Engineer: The target is a TetR family transcriptional regulator from Streptococcus: MSYFEERFQQIYEKFLFSLKIYSYDSSRREACYQDCLGEMDSLFLRHDTHDLFAKKLLDCKNAFQRKVKKAYLGI

The starting antibody Fv, numbered sequentially along each chain, is: VH: EVQLQQSGAELVRPGASVKLSCKASGYTFANSYMHWVKQTPVHGLEWIGAIYVDRGTTVYNQKFKGKATLTADISSTTAYMELRSLTSEDSAVYFCISFDLETVLRYWGQGTTLTVSS VL: DIVMTQSPSSLAVSAGEKVTLSCKSSQSLLYSDGKNISVAWYQQKPGLSPTLLIYWGSNRASGVPDRFTGSGSGTDFTLTITSVQAEDLAVYYCKQSFDLSTFGGGTKLEIK

Predicted starting complex, target first:
Amino acid sequence: MSYFEERFQQIYEKFLFSLKIYSYDSSRREACYQDCLGEMDSLFLRHDTHDLFAKKLLDCKNAFQRKVKKAYLGI
Amino acid sequence: EVQLQQSGAELVRPGASVKLSCKASGYTFANSYMHWVKQTPVHGLEWIGAIYVDRGTTVYNQKFKGKATLTADISSTTAYMELRSLTSEDSAVYFCISFDLETVLRYWGQGTTLTVSS
Amino acid sequence: DIVMTQSPSSLAVSAGEKVTLSCKSSQSLLYSDGKNISVAWYQQKPGLSPTLLIYWGSNRASGVPDRFTGSGSGTDFTLTITSVQAEDLAVYYCKQSFDLSTFGGGTKLEIK
């Protein structure tokens, strides 16, 4: 569990940094958002998980997606 | 009931491409990962890669980058694997495996036999 | 790439005997939390698709008899079958999913 939370935080920090760089370019901001979601998807695809542990990870994934969307929208 | 119906056996010549299909039913196809596995007598099972159906995100085994391309069509609930520049080394049974993110259960297709012969 | 090496490649035993199958990874499969091990075991009976036996190193999948036991740590993993039965005729594969997925070469189990 803490492993995935740590990796989500690393992905999130990279995303926030990229948003700062491209703050005035809506096209590049959207690309940063899609790249962030893509990195999260890749993390789950790389770590093929099973059953009850996977349910906990899916809950964390959903929370992370909401956090990323909130940051993207500036709220 | 979840079902994965794979396309029928293929006989193709070297150098061609082939697109294998995996038709899913009985669950929310978009809310799933689809994995593909190659099986030969010599190498046993080899994982090729996977796709997150919803966003189309893919991850590949390095051995199969450039050989395999994974796609999915949500409207037809069908996942695809294209194999290009076929050689006799690509002759195998190929399985699709769905991981349903709602139930966290896995379902295996019946396999598709590909024969590459001159 | 993480290599999974299985041994033996094949064996034959009498019904009722205990069998131990070995799988060794080229690097540790333990997550940084010190608890989770990303190893699964699959059974493939002749003419059928593989089925999951053991996940996360030692957890039996639903419907798997308790004669199947997964164990191990770090880089050394075992599947133990106590009181082998005729229906256990299969090829057994270990798989890591710590980084991507790789299968071992398989162990063919025959019943004398």

Analyst: All structures and binding changes here are computed predictions, not measurements.

Engineer: In CDR-L1, VL Tyr31 touches target Tyr3 and hydrogen-bonds to His47. In CDR-L3, VL Asp99 forms a salt bridge with target Arg46. Suppose VL Y31E/D99S were present. Would the antibody become a poorer binder?

Analyst: Yes, a much poorer one in the prediction. No reliable pose emerges. Losing an aromatic contact and a charge pair could explain it, but their shares cannot be separated.

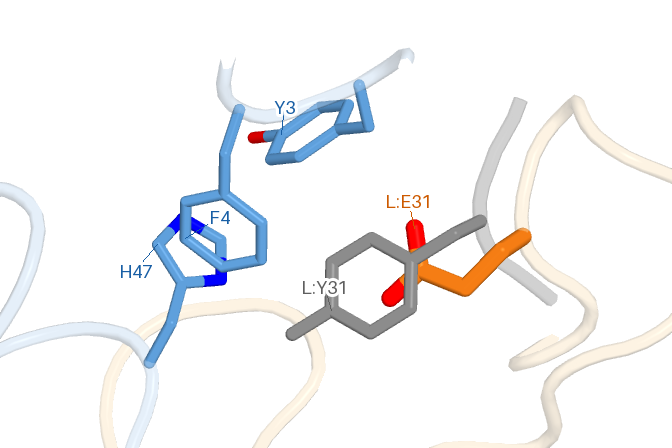
VL Y31E overlaid on the earlier pose near target Tyr3, Phe4 and His47, with the old side chain gray, the new orange and target residues blue. Dashes in these pictures mark polar contacts in a single prediction; the description keeps to bonds found in a majority of the models.

Engineer: VH Tyr52 in CDR-H2 rests against target Asp41, and the backbone of VL Phe98 in CDR-L3 hydrogen-bonds to target His47. Quick check on VH Y52D/VL F98G: gain, loss, or wash?

Analyst: A large predicted loss, with no dependable pose. Aspartate may repel target Asp41, and glycine may loosen CDR-L3.

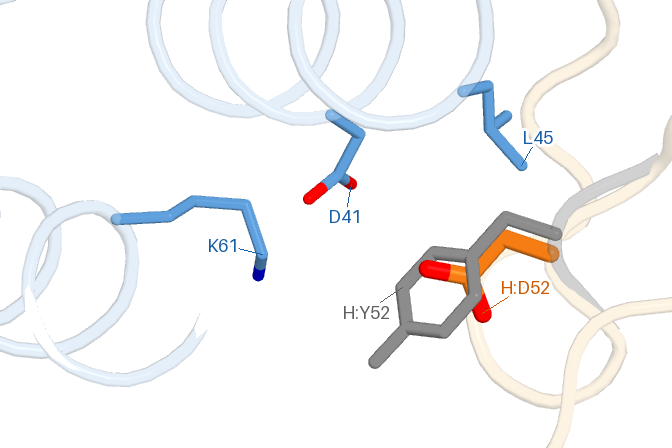
VH Y52D with target Asp41, Leu45 and Lys61.

Engineer: VH Val104 in CDR-H3 lies against target Ala54 and Lys55. Does VH V104G enhance binding?

Analyst: No, it reduces predicted binding. Glycine keeps no stable contact, suggesting that this helical patch needs a side chain to cover it.

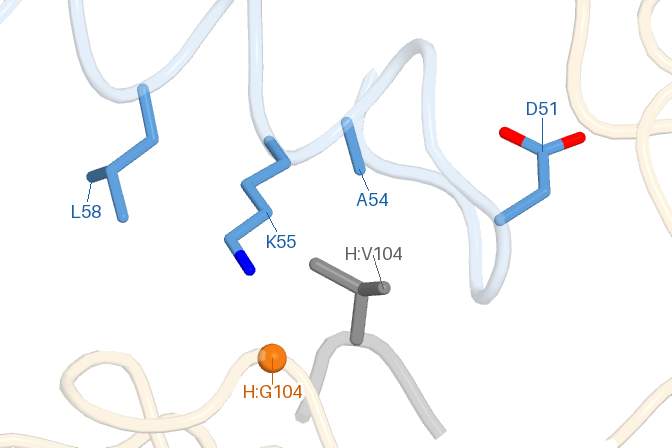
VH V104G with target Asp51, Ala54, Lys55 and Leu58.

Engineer: VH Val59 in CDR-H2 touches target Ser42 and Leu45. VH Arg106 in CDR-H3 pairs with target Asp48, hydrogen-bonds to the Thr49 backbone and touches His50. True or false: VH V59F/R106K makes a weaker binder.

Analyst: True, it is predicted to be far weaker, and its placement is uncertain. Phenylalanine may crowd the helix, while lysine keeps the charge but lacks arginine's spread of hydrogen-bond donors.

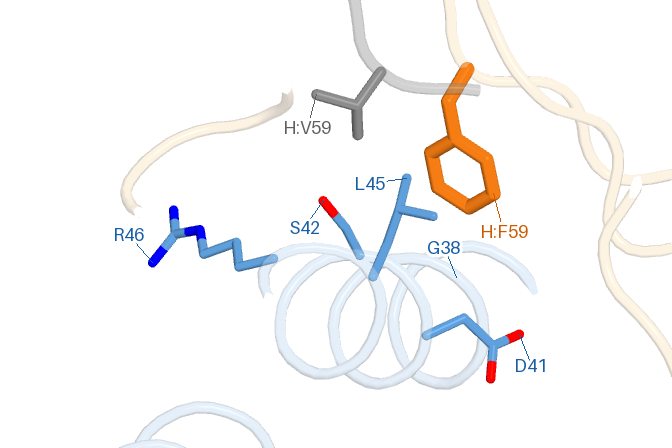
VH V59F with target Asp41, Ser42, Leu45 and Arg46.

Engineer: VL Ser97 in CDR-L3 sits against target Asp48 and hydrogen-bonds to its backbone. What's the likely effect of VL S97R?

Analyst: Likely a loss in binding. Arginine bonds to the target backbone at Leu45, His47 and Asp48, and VL Trp56 gains contacts, but VL Tyr31 loses target His47. The longer side chain probably disturbs its neighbors' fit.

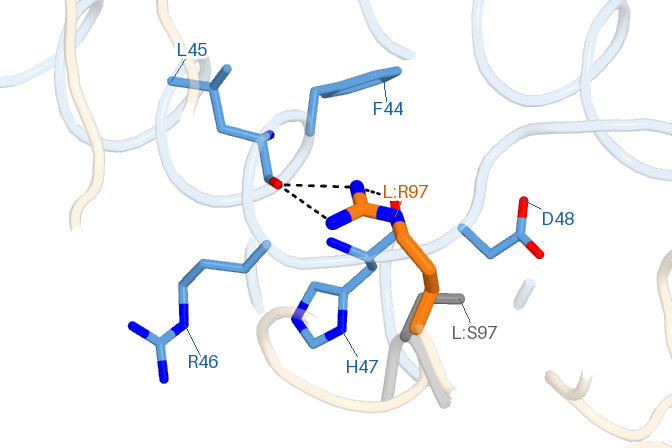
VL S97R with target Leu45, His47 and Asp48.

Engineer: VH Thr57 in CDR-H2 hydrogen-bonds to target Asp41 and touches Leu45. VL Leu100 in CDR-L3 lies against target Arg46, their backbones hydrogen-bonded. Does VH T57D/VL L100W weaken binding?

Analyst: Yes, it is expected to. Tryptophan touches target Ser42 and Arg46 without the backbone bond. Aspartate puts a negative charge beside target Asp41, and repulsion may explain why VH Tyr52 and VH Arg55 also lose packing.

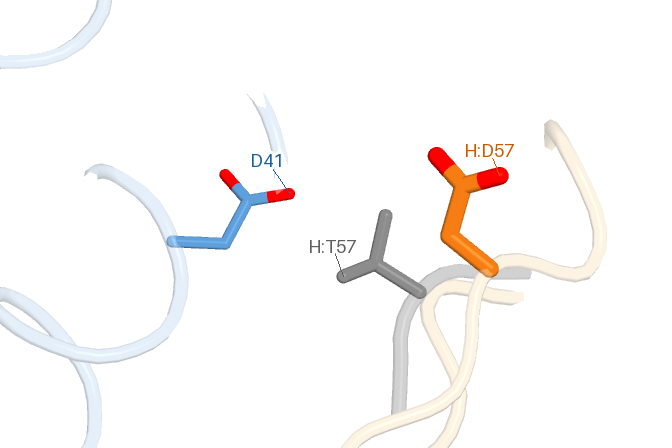
VH T57D near target Asp41, with the old binder overlaid on the new pose.

Engineer: VH Arg55 in CDR-H2 forms a salt bridge with target Asp41, touches Leu37 and hydrogen-bonds to Gln65, close to the positive Lys61. Suppose VH R55Y were present. Would the binder be poorer?

Analyst: Yes, far poorer by prediction, with no trustworthy pose. Arginine's salt bridge and hydrogen bond apparently outweigh any repulsion from target Lys61.

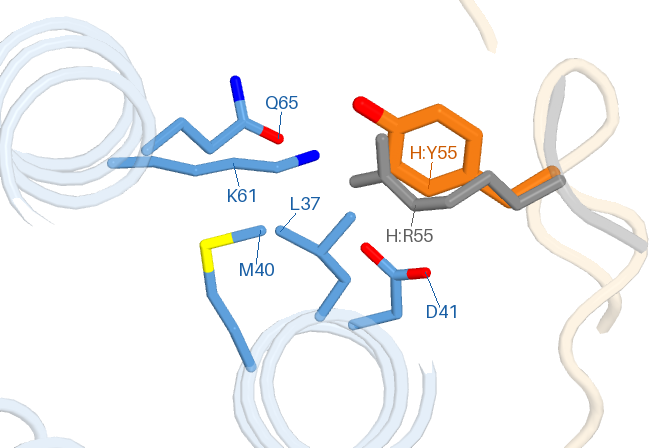
VH R55Y overlaid on the earlier pose near target Leu37, Asp41, Lys61 and Gln65.

Engineer: Back to VH Arg106, which engages target Asp48, Thr49 and His50. VH R106H alone: gain, loss, or wash?

Analyst: A predicted loss. Histidine only grazes target His50. Shorter and mostly neutral, it probably cannot replace the salt bridge, and a new contact between VH Leu101 and target Thr49 does not compensate.

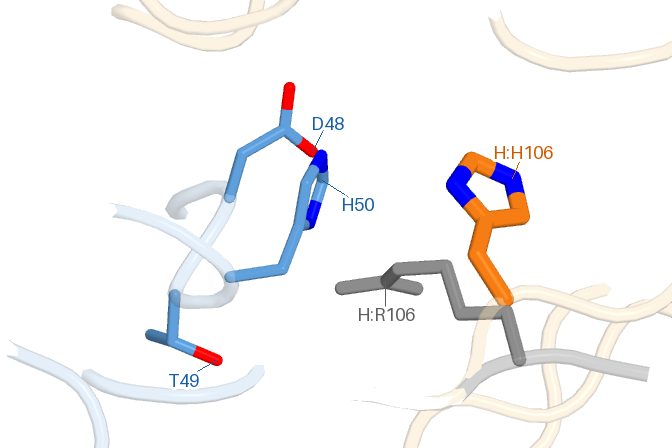
VH R106H with target Asp48, Thr49 and His50.

Engineer: VH Tyr33 in CDR-H1 touches target Phe44 and Leu45 and hydrogen-bonds to Lys61, while VH Arg55 pairs with target Asp41. Does VH Y33E/R55Q enhance binding?

Analyst: No, it sharply reduces predicted binding, leaving the pose unresolved. Glutamine cannot form the salt bridge, and glutamate may suit the hydrophobic patch poorly. The starting design remains the running best.

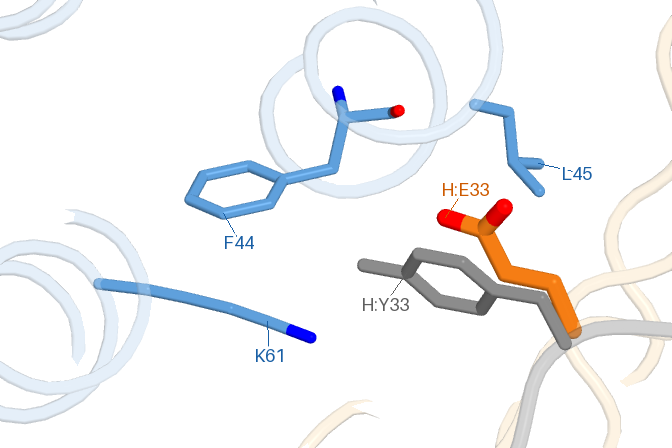
VH Y33E overlaid on the earlier pose near target Phe44, Leu45 and Lys61.

Engineer: VH Val104 touches target Ala54 and Lys55, while VL Gly34 in CDR-L1 has no consistent contact. True or false: VH V104L/VL G34N makes a weaker binder.

Analyst: False, it is predicted to be stronger and becomes the running best. Leucine touches target Lys55, and asparagine makes no lasting contact. Leucine may suit lysine's aliphatic stem, but the contacts neither explain the gain nor single out either substitution.

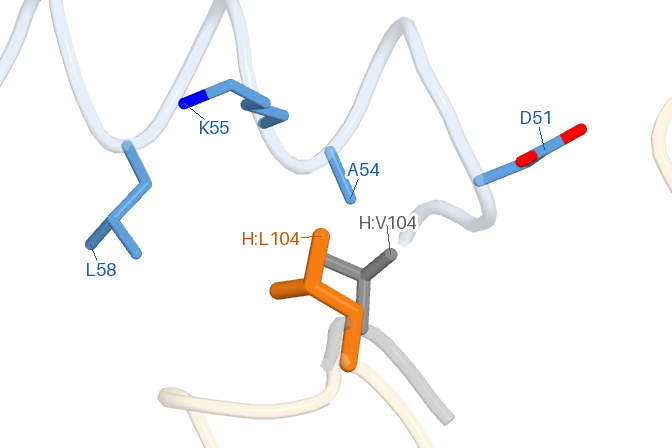
VH V104L with target Asp51, Ala54, Lys55 and Leu58.

Engineer: On that background, VH Tyr52 touches target Asp41, and VL Ser97 bonds to the backbone of target Asp48. What's the likely effect of VH Y52D/VL S97W?

Analyst: Likely a loss. Tryptophan spreads over target Asp48, Thr49 and His50 and hydrogen-bonds to Thr49, but VL Leu52 loses target His50. Aspartate sits near target Asp41, and VH Arg55 loses its bond to target Gln65. Crowding and repulsion may both contribute.

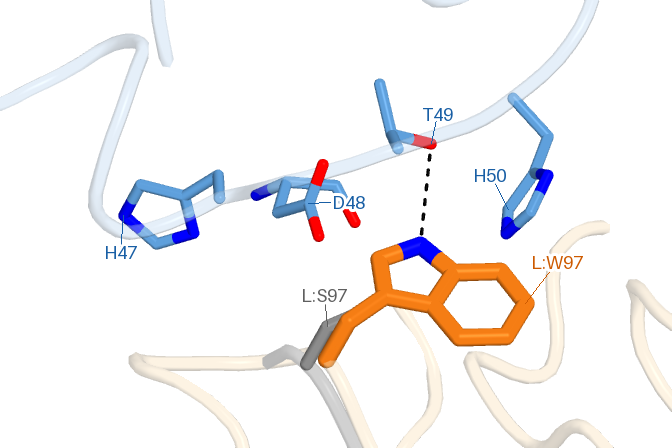
VL S97W with target His47, Asp48, Thr49 and His50.

Engineer: VH Leu101 in CDR-H3 touches target Phe44 and Leu58, and VL Asp33 in CDR-L1 hydrogen-bonds to the backbone of target Met1. Does VH L101W/VL D33Q weaken binding?

Analyst: Yes, in the prediction it does. Tryptophan keeps leucine's partners and adds target Lys61, but VH Phe99 loses target Phe44, perhaps displaced by the larger ring. Glutamine gives up the bond to target Met1, which could also matter.

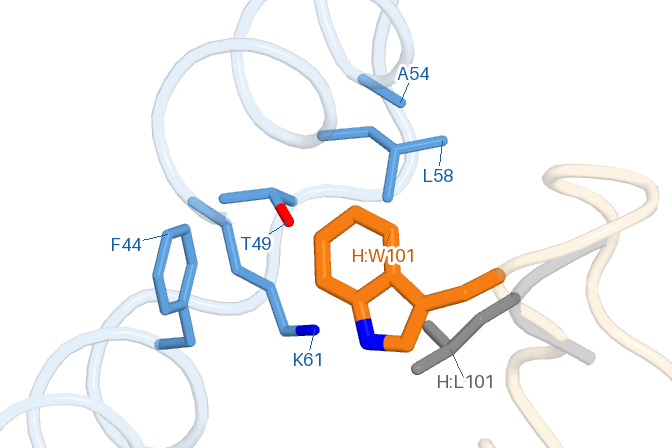
VH L101W with target Phe44, Leu58 and Lys61.

Engineer: VH Tyr33 now bonds to the backbone of target Asp41 and touches Phe44 and Leu45. VL Phe98 has its backbone bond to target His47. Suppose VH Y33S/VL F98Y were present. Would the binder be poorer?

Analyst: No, better by prediction, and both substitutions join the running best. Serine just brushes target Leu45, and VL Tyr98 keeps the backbone bond. VH Tyr52 gains target Leu45, and VL Trp56 gains target His50. The small serine may let neighbors settle closer, though neither substitution is tested alone.

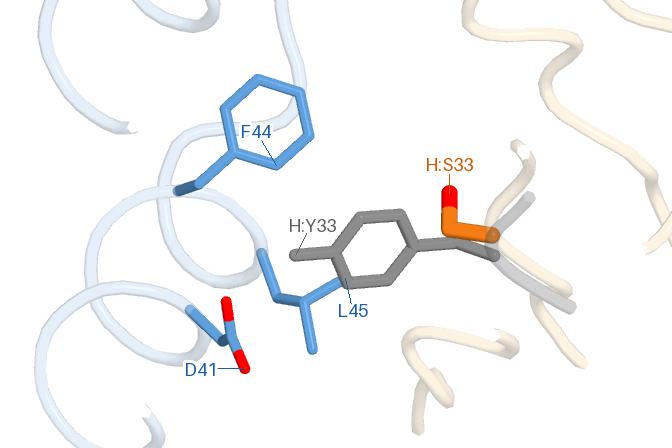
VH Y33S with target Asp41, Phe44 and Leu45.

Engineer: Target Arg46 forms a salt bridge with VL Asp99 and meets VL Leu100 through packing and a backbone bond. Quick check on VL D99R/L100Y: gain, loss, or wash?

Analyst: A large computed loss. Tyrosine preserves leucine's contacts, while the new arginine hardly reaches target Arg46. Replacing a salt bridge with like charges is the likelier cause, although that is not isolated.

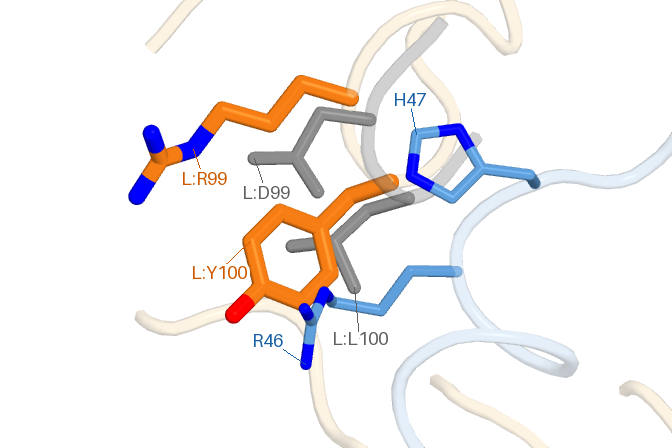
VL D99R/L100Y with target Arg46 and His47.

Engineer: VH Tyr52 now lies against target Asp41 and Leu45. Does VH Y52M enhance binding?

Analyst: Yes, it enhances predicted binding and is carried forward. Methionine keeps both contacts and adds target Phe44, probably because a flexible, nonpolar chain follows this helix better than a rigid ring. Elsewhere, VL Ile37 gains target Phe4, while VH Asp54 comes near the like-charged target Asp41.

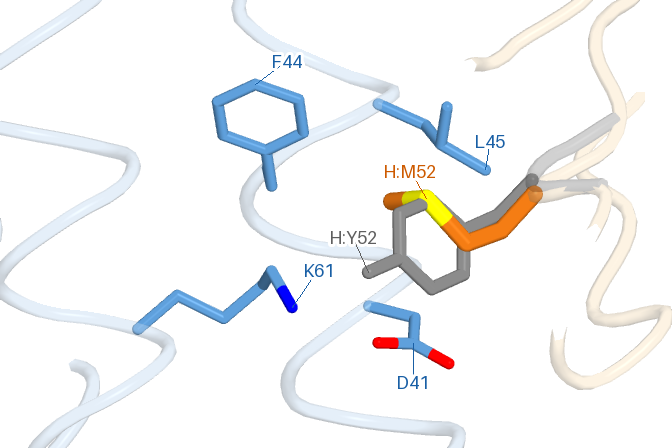
VH Y52M with target Asp41, Phe44, Leu45 and Lys61.

Engineer: VH Met52 covers target Asp41, Phe44 and Leu45, and VH Leu104 touches target Lys55. True or false: VH M52W/L104W makes a weaker binder.

Analyst: True, it is predicted to be much weaker. VH Trp52 adds target Leu58 and Lys61, and VH Trp104 adds target Ala54 and Leu58, but VL Ile37 loses target Phe4 and Thr49. The bulky rings may shift the overall fit despite touching more locally.

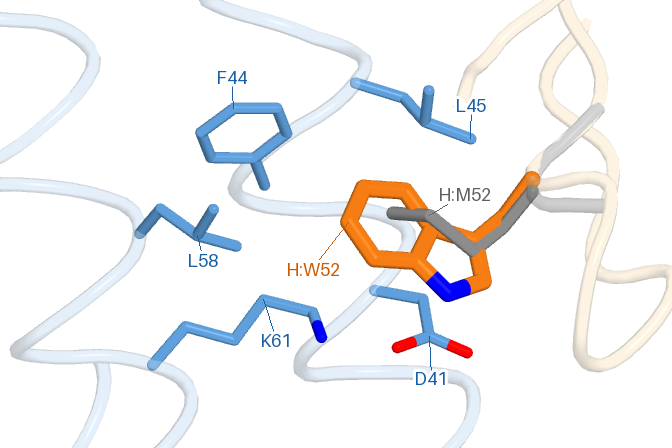
VH M52W with target Asp41, Phe44, Leu45, Leu58 and Lys61.

Engineer: Which design is best overall?

Analyst: The one carrying VH Y33S/Y52M/V104L and VL G34N/F98Y, predicted to bind far better than the start: VH: EVQLQQSGAELVRPGASVKLSCKASGYTFANSSMHWVKQTPVHGLEWIGAIMVDRGTTVYNQKFKGKATLTADISSTTAYMELRSLTSEDSAVYFCISFDLETLLRYWGQGTTLTVSS VL: DIVMTQSPSSLAVSAGEKVTLSCKSSQSLLYSDNKNISVAWYQQKPGLSPTLLIYWGSNRASGVPDRFTGSGSGTDFTLTITSVQAEDLAVYYCKQSYDLSTFGGGTKLEIK

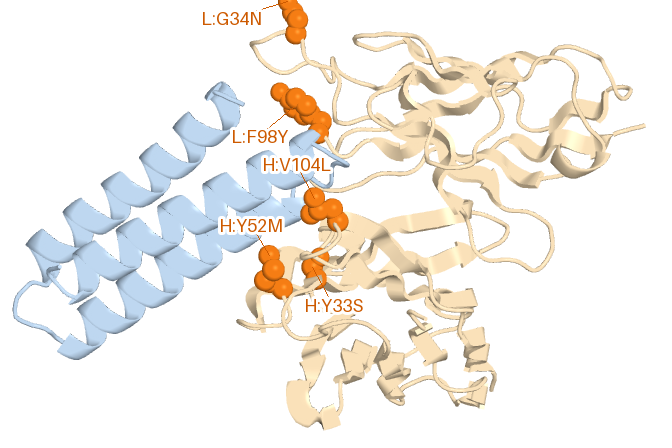
The final complex, with the target pale blue, the binder pale orange and the substituted side chains as orange spheres.

Engineer: What does this target want from a binder?

Analyst: The predictions favor matched charges: VH Arg55 at target Asp41, VH Arg106 at target Asp48, and VL Asp99 at target Arg46. They also favor medium-sized nonpolar side chains along the helices, with VH Met52 on target Phe44 and Leu45, VH Leu101 on target Phe44 and Leu58, and VH Leu104 on target Lys55.

At the target's His47 and Asp48 loop, they favor keeping VL Tyr31, a small VL Ser97 and the CDR-L3 backbone bonds. Serine is accommodated at VH position 33, at least alongside VL Tyr98.

They disfavor broken salt bridges, aspartate at VH positions 52 and 57, glycine at VH position 104, and tryptophan where a smaller side chain already fits. The evidence is firmest for VH positions 52, 55, 104 and 106 and VL position 97, where single substitutions isolate an effect.